The target was prefoldin subunit 6 from Bacillariophycidae diatoms, part of a chaperone complex that assists protein folding. Its binding site comprised a pair of strands, their adjoining loops and the helices alongside.

Target sequence: MATASAADPNNPGNVLASAVDTEINKFRGLQEKMGRLASDLQIVVGQETENEMVLQELNLQQSDSAVYKQVGPVLIKQNLEEAQETVRKRLEFIASEKKGLEGKIQATEKEGNELALKIQKMQSNLQQTTADAVRAITAEHGGTAR

Starting minibinder, 73 residues: MTRAERRVERLFRAQARRLIARGEMTEEEARRGLRILLRQLRRLEEEGEVTVVPSYENDEDSDFYVIVRPRRR

Modelled complex:
Amino acid sequence: MATASAADPNNPGNVLASAVDTEINKFRGLQEKMGRLASDLQIVVGQETENEMVLQELNLQQSDSAVYKQVGPVLIKQNLEEAQETVRKRLEFIASEKKGLEGKIQATEKEGNELALKIQKMQSNLQQTTADAVRAITAEHGGTAR
Amino acid sequence: MTRAERRVERLFRAQARRLIARGEMTEEEARRGLRILLRQLRRLEEEGEVTVVPSYENDEDSDFYVIVRPRRR
Repeated sequence: MATASAADPNNPGNVLASAVDTEINKFRGLQEKMGRLASDLQIVVGQETENEMVLQELNLQQSDSAVYKQVGPVLIKQNLEEAQETVRKRLEFIASEKKGLEGKIQATEKEGNELALKIQKMQSNLQQTTADAVRAITAEHGGTAR
Repeated sequence: MTRAERRVERLFRAQARRLIARGEMTEEEARRGLRILLRQLRRLEEEGEVTVVPSYENDEDSDFYVIVRPRRR
């Protein structure tokens, strides 16, 4: 029975260690979520840059230029002002998507920071519990110090 | 084949590959669509100087604009 306490799932040290492991796995999930959000943001930033360049090119055109929009295998004529407005609306949508992703990233960062502090506290408590158990064992055997 | 035509072909083939992978387009539909698209582009090249303003590989729902400017005399 020397290690029965280590095998007992209801032992306070084992309960605390299991709780720490659970929170660590949750933190890893948040890190994975951050990775996905960062990837999504990079895509949206690329879309923003691309459409800004499209708008710049359209803004350089004179009224005697013809503009066609590709829709599947078909090129559909648009007047220049219509094309510019379409791209501006697209940029507005992209800006809204970008802001949403930035907010989710910020919220996820905050959640991660709070969880990291919780885990640090839990790990400290686990370390103290283990130290107390070792001290009790040492005292029980007449502790040769050192 | 002109530079504009090669660019349009590249852009459309990238779109088509994604659609074929998702089961939203067949190889035959892609070939037919490209022929139709290039025929239209060649007609526009007869009307003026053509510039293709692409959505590059960063835009999976990519489209592009074709701008036709009067030829400078």

Initially, the binder's second strand paired with the target's backbone at A66, Y68 and Q70, while its second helix covered the target's P73 to L75. All structures and binding outcomes here were computed, not measured. Replacements were always in the binder, and each round was compared with the running best, at first the starting design.

## Round 1

The replacement was L to S at position 41, where the second helix grazed the target's L75. It was predicted to be neutral and was not kept. Serine made no lasting contact, suggesting that leucine had contributed little.

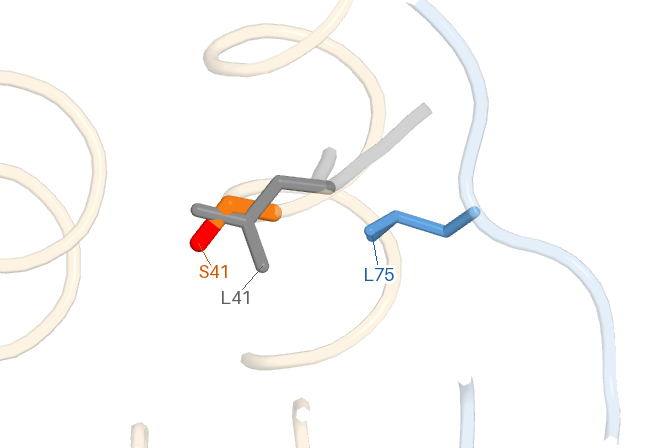
L to S at position 41 near the target's L75, with the old side chain gray, the new one orange and target residues blue. Here and below, any dashes link polar atoms that lie close in one sampled model; the text counts only contacts that most of the models share.

## Round 2

This round combined Q to E at position 40, Y to K at 56, F to H at 64 and Y to H at 65. The old residues met the target's P73 to L75, E50 (faintly), Q70, and V67, K69 and V87, respectively. The variant came out far behind in the prediction, with no reliable placement. Added polarity may have disrupted packing, but no replacement could be singled out.

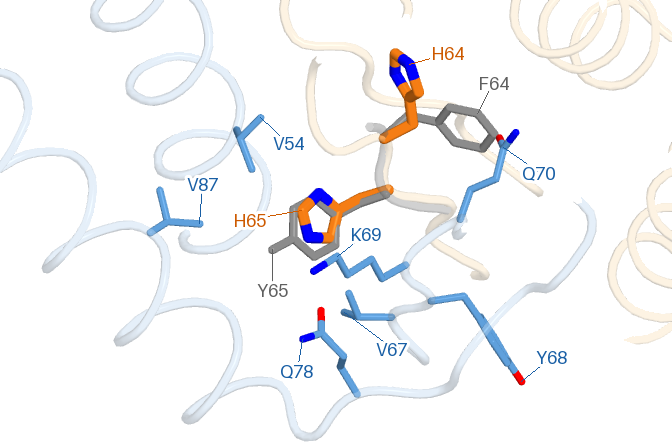
F to H at position 64 and Y to H at 65, near the target's V67, K69, Q70 and V87.

## Round 3

In the first helix, F to I at position 12 replaced a ring that brushed the target's Q70 and G72. The predicted effect was neutral, leaving the running best unchanged. Isoleucine still only skimmed Q70.

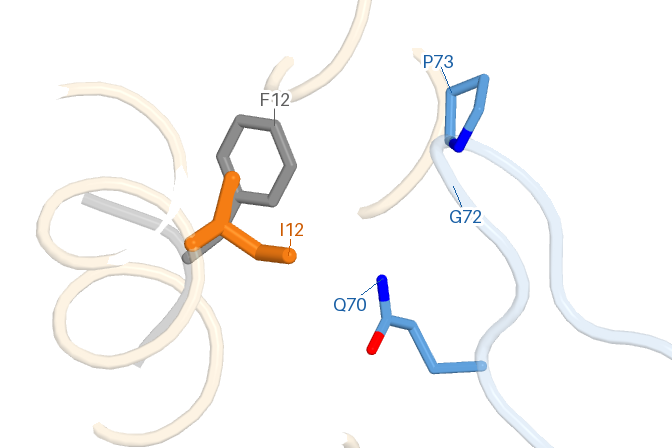
F to I at position 12, near the target's Q70, G72 and P73.

## Round 4

I to Q at position 67 altered a second-strand residue resting against the target's L58 and Q61. This was expected to hurt badly. Glutamine reached both and hydrogen-bonded to Q61, but that probably could not repay placing a polar amide against leucine.

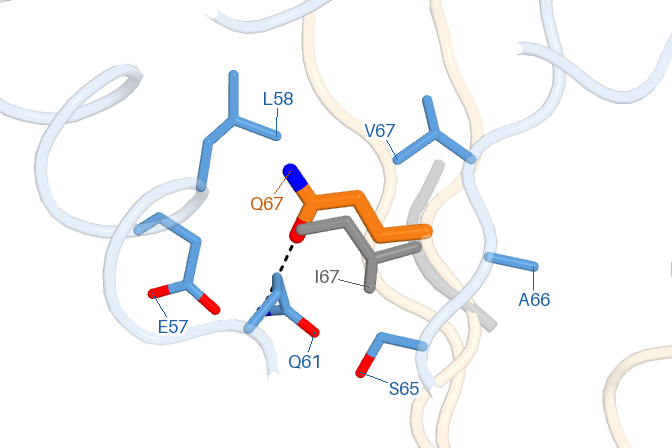
I to Q at position 67, near the target's L58 and Q61.

## Round 5

Next came Q to M at position 40. The second-helix glutamine had hydrogen-bonded to the target's backbone at P73 and L75 and leaned on V74 and L75. The variant came out level in the prediction and was not kept. Methionine retained only the L75 contact, so the hydrogen bonds appeared dispensable.

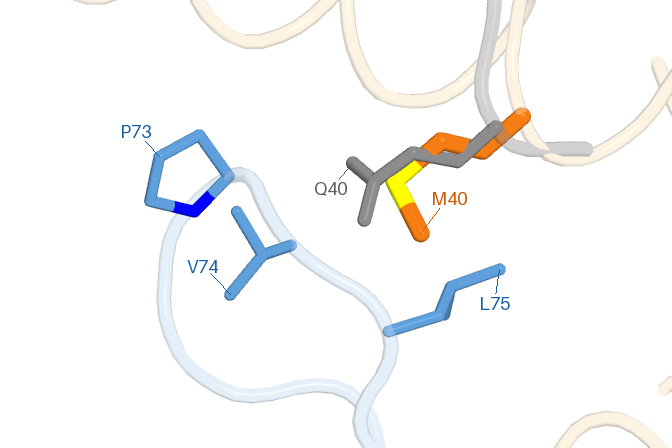
Q to M at position 40, near the target's P73, V74 and L75.

## Round 6

The replacements were F to M at position 12, L to F at 44, S to P at 55 and V to P at 68. The binder's F12 brushed the target's Q70 and G72, L44 and V68 touched its Y68, and S55 was free; V68 also paired with the target's A66 backbone. The set was predicted to be strongly deleterious. Proline, lacking an amide hydrogen, lost that pairing, a plausible though unisolated cause.

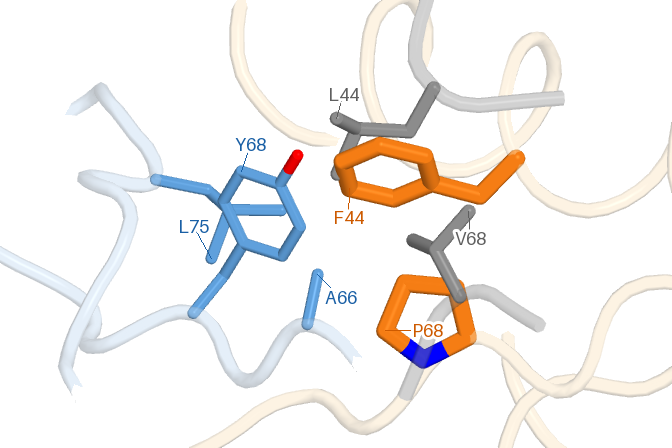
V to P at position 68 and L to F at 44, near the target's A66, Y68 and L75.

## Round 7

Y to P at position 56 removed a first-strand ring lying just within reach of the target's E50. It was expected neither to help nor to hurt, and was dropped. Proline settled against the target's N51 and R90 without apparent gain.

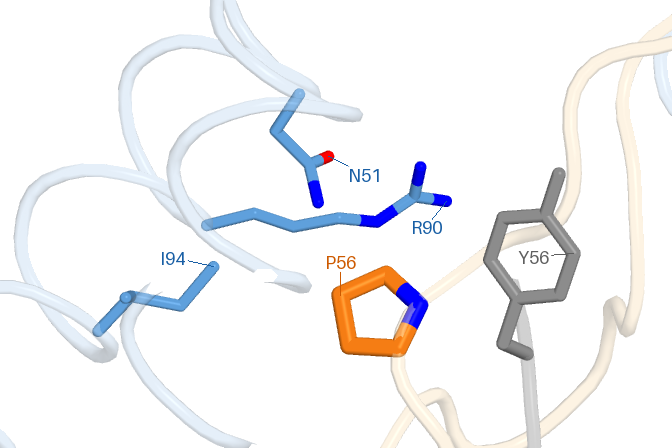
Y to P at position 56, with designs superimposed, near the target's N51, R90 and I94.

## Round 8

I to Y at position 67 revisited the contact with the target's L58 and Q61. The variant came out behind in the prediction. Tyrosine touched the target's V54, L58 and V67 but left Q61. Taken with the glutamine result, this suggested a preference for a compact, nonpolar side chain.

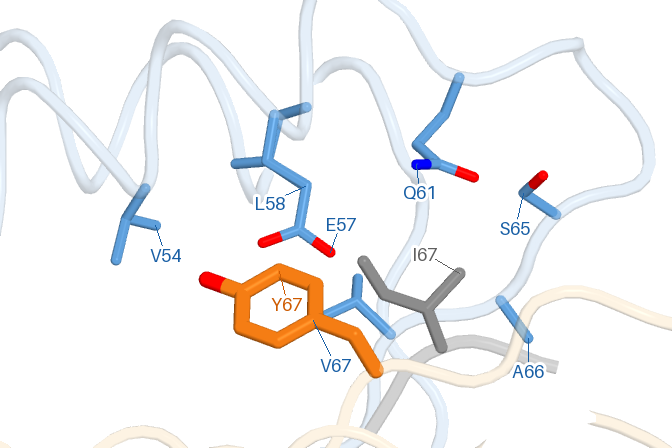
I to Y at position 67, near the target's V54, L58, Q61 and V67.

## Round 9

This round joined R to E at position 3, F to Y at 12, L to A at 44 and D to E at 63. The binder's R3 was free, F12 brushed the target's Q70 and G72, L44 touched its Y68, and D63 formed a salt bridge with its R90. The combination was predicted to be neutral and was not adopted. Alanine lost its contact, while E63 bridged to the target's K69 instead, perhaps an equivalent partner.

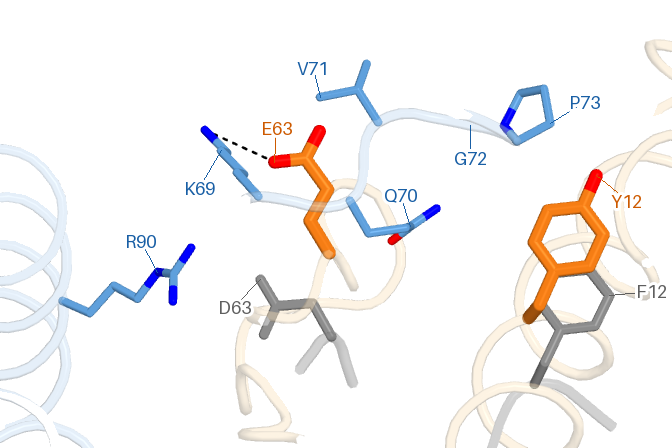
D to E at position 63 and F to Y at 12, near the target's K69, Q70 and R90.

## Round 10

L to H at position 37 changed a second-helix residue covering the target's P73 and L75. The prediction was level, so leucine stayed. Histidine hydrogen-bonded to the target's Q70 and touched P73 and V74, but neighbouring binder residues lost contacts with P73, possibly cancelling any gain.

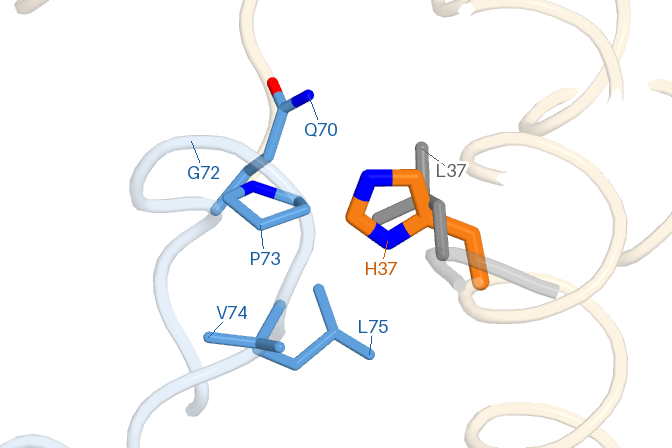
L to H at position 37, near the target's Q70 and P73 to L75.

## Round 11

Together came F to M at position 12, Q to Y at 40, L to N at 44 and F to Q at 64. The old residues met the target's Q70 and G72 (lightly), P73 to L75, Y68, and Q70, respectively. These were expected to hurt severely. No dependable complex emerged, leaving the cause unresolved.

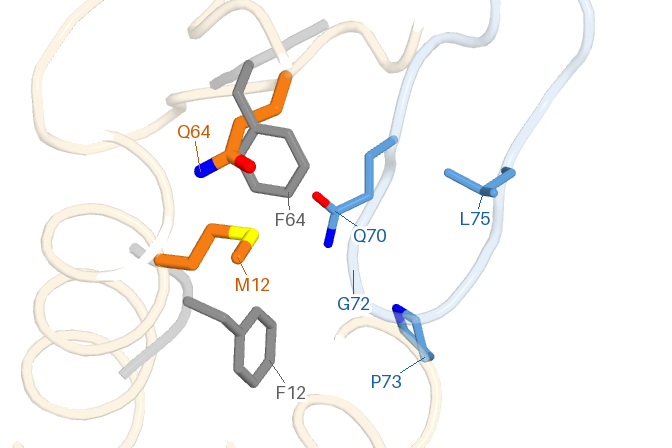
F to Q at position 64 and F to M at 12, near the target's Q70, G72 and L75.

## Round 12

The replacements were L to I at position 41, E to H at 47, D to T at 59 and Y to H at 65. The binder's L41 grazed the target's L75, E47 and D59 were free, and Y65 lay against the target's V67, K69 and V87. The set was predicted to be deleterious. H65 hydrogen-bonded to the target's Q78 but abandoned both valines, so lost hydrophobic packing may have contributed.

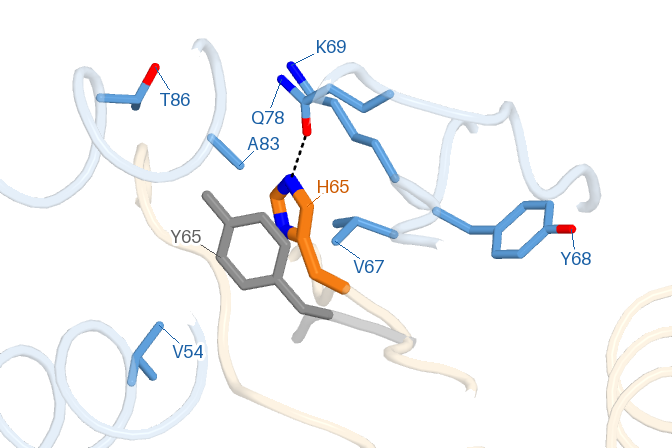
Y to H at position 65, near the target's V67, K69 and Q78.

## Round 13

Q to L at position 40 again removed the amide bonded to the target's P73 and L75 backbone. It was neutral in the prediction and was not retained. Like methionine, leucine touched only L75, which apparently sufficed.

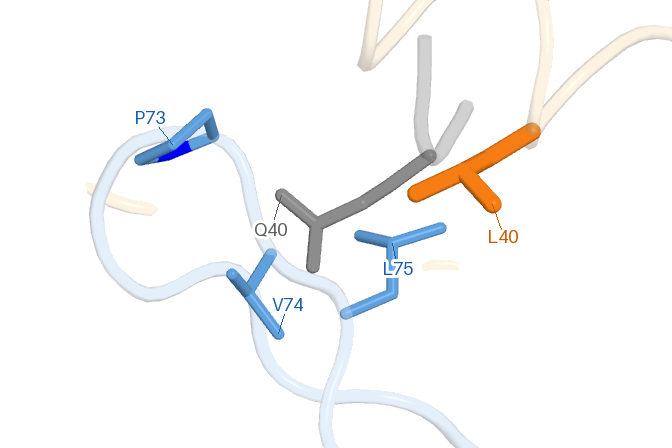
Q to L at position 40, near the target's P73, V74 and L75.

## Round 14

F to S at position 12 replaced the ring skimming the target's Q70 and G72. The variant came out ahead in the prediction and became the running best. The binder repositioned: serine hydrogen-bonded to the target's L75 backbone, and the first helix reached the target's A66 and Y68, though some contacts with Q70 and P73 disappeared. A small side chain probably allowed an approach that larger ones had not.

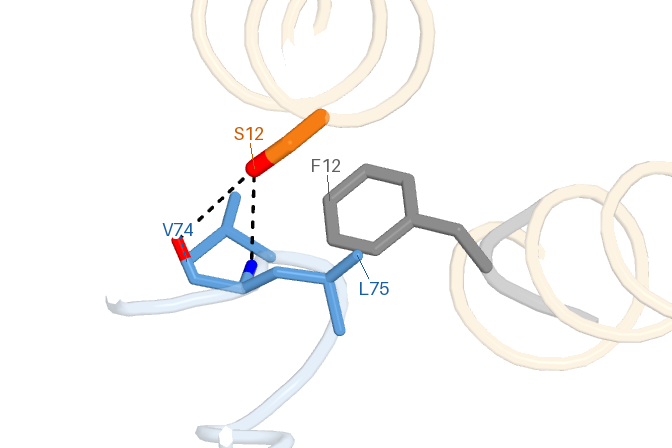
F to S at position 12, with designs superimposed, near the target's V74 and L75.

## Round 15

This round combined V to T at position 8, S to Q at 12, L to V at 34 and P to H at 70. The old residues contacted the target's Y68, L75, Q70 and D64, respectively. The combination was expected to hurt. The binder moved, Q12 bonded to the target's Q70 instead, and T8 and V34 lost contact. New backbone bonding between H70 and the target's D64 apparently did not compensate.

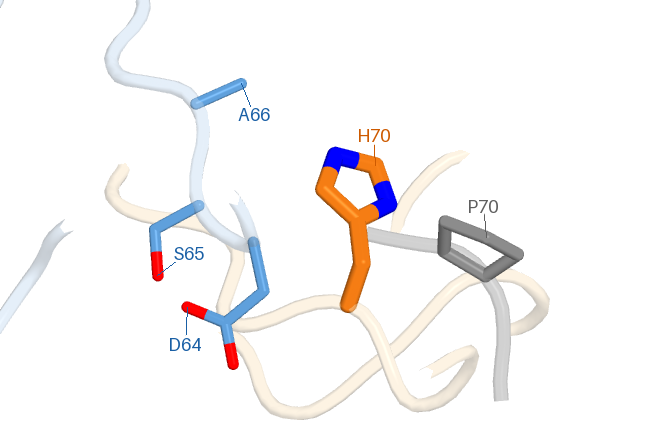
P to H at position 70, with designs superimposed, near the target's D64, S65 and A66.

## Round 16

The strands received V to L at position 53, P to A at 54, E to S at 57 and Y to F at 65. The binder's V53 touched the target's V54 and E57, P54 met its E50 and V54, and Y65 met its V54, V67, K69, A83 and V87; the binder's E57 was free. The set was predicted to be beneficial and became the running best.

L53 kept valine's partners, F65 nestled against the target's K69, A83 and V87, and A54 and S57 made only glancing contacts. The binder shifted, regaining contacts with the target's Q70 and P73 while its first helix left A66 and Y68. Removing tyrosine's hydroxyl may have suited the largely nonpolar patch, but no replacement was tested alone.

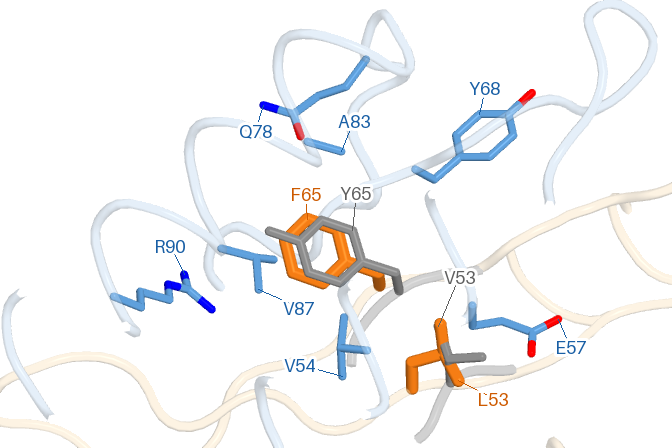
Y to F at position 65 and V to L at 53, near the target's V54, E57, A83 and V87.

## Round 17

S to P at position 55 replaced a serine that now hydrogen-bonded to the target's N51 and R90. The variant fell far behind in the prediction. Proline touched only the target's E50, and the binder moved. Lost hydrogen bonds and a constrained strand backbone were likely reasons.

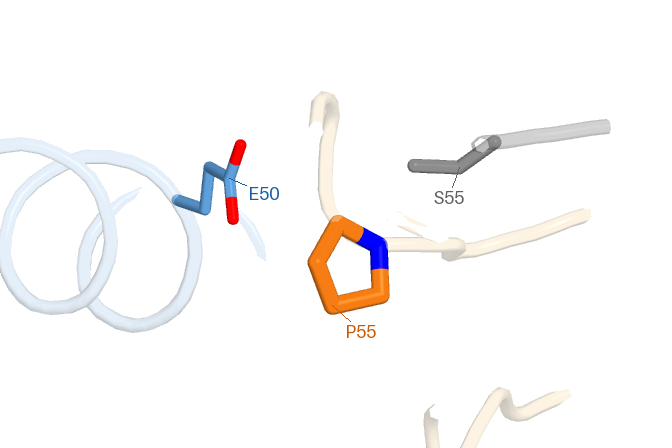
S to P at position 55, with designs superimposed, near the target's E50.

## Round 18

The replacements were L to A at position 53, D to S at 63, F to D at 65 and V to R at 66. The old residues engaged the target's V54 and E57; R90; K69, A83 and V87; and Y68 and L75, respectively. A strongly deleterious effect was predicted, with no credible binding arrangement. Charges facing nonpolar surfaces may have been partly responsible.

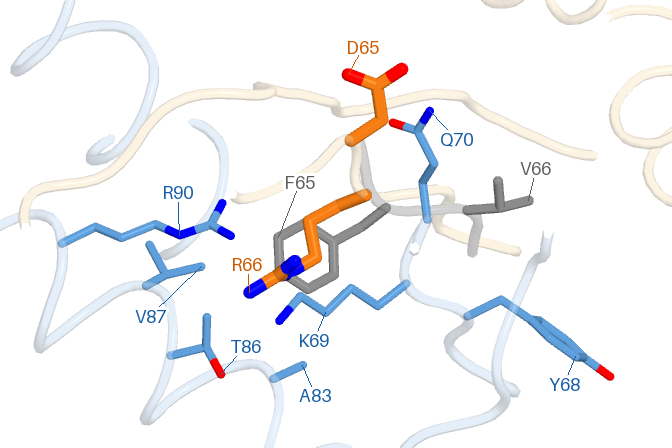
F to D at position 65 and V to R at 66, with designs superimposed, near the target's Y68, K69, A83 and V87.

## Round 19

A to V at position 54 enlarged a residue that brushed the target's E50 and V54. It was predicted to be neutral, and alanine stayed. Valine touched them just as lightly.

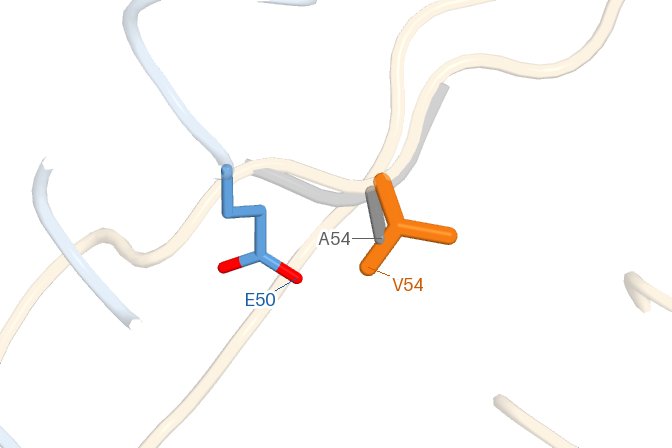
A to V at position 54, near the target's E50.

## What the target favored

The overall best came from round 16, carrying S12, L53, A54, S57 and F65. It came out far ahead of the start in the prediction, with a confidently modelled interface.

Final sequence: MTRAERRVERLSRAQARRLIARGEMTEEEARRGLRILLRQLRRLEEEGEVTVLASYSNDEDSDFFVIVRPRRR

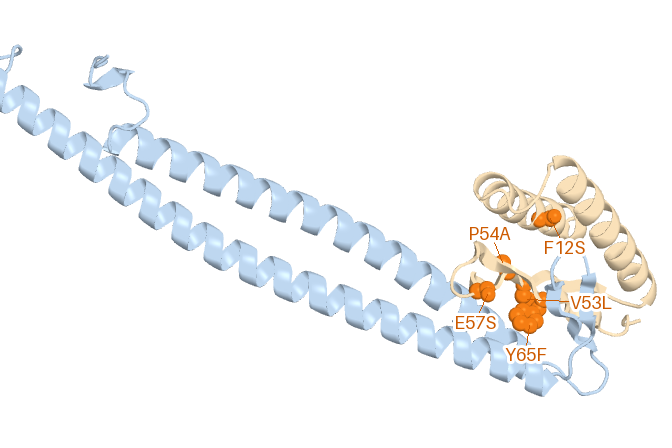
The final complex, with the target pale blue, the binder pale orange and side chains differing from the start as orange spheres.

The predictions favored a binder strand whose positions 64, 66 and 68 paired with the target's Q70, Y68 and A66. Between them, they favored compact, nonpolar isoleucine at 67 against the target's L58 and, less certainly, phenylalanine at 65 against its A83 and V87. Leucine at 53 covered the target's V54, serine at 55 bonded to its N51 and R90, and an acid at 63 found a basic partner. Small serine was favored at 12, although its direct contact did not persist. Positions 37 and 40, over the target's P73 to L75, tolerated both polar and nonpolar residues.

The predictions argued against glutamine or tyrosine at 67 and proline at 55. On evidence from combined replacements only, they also discouraged proline at 68 and polar or charged side chains at 64 to 66.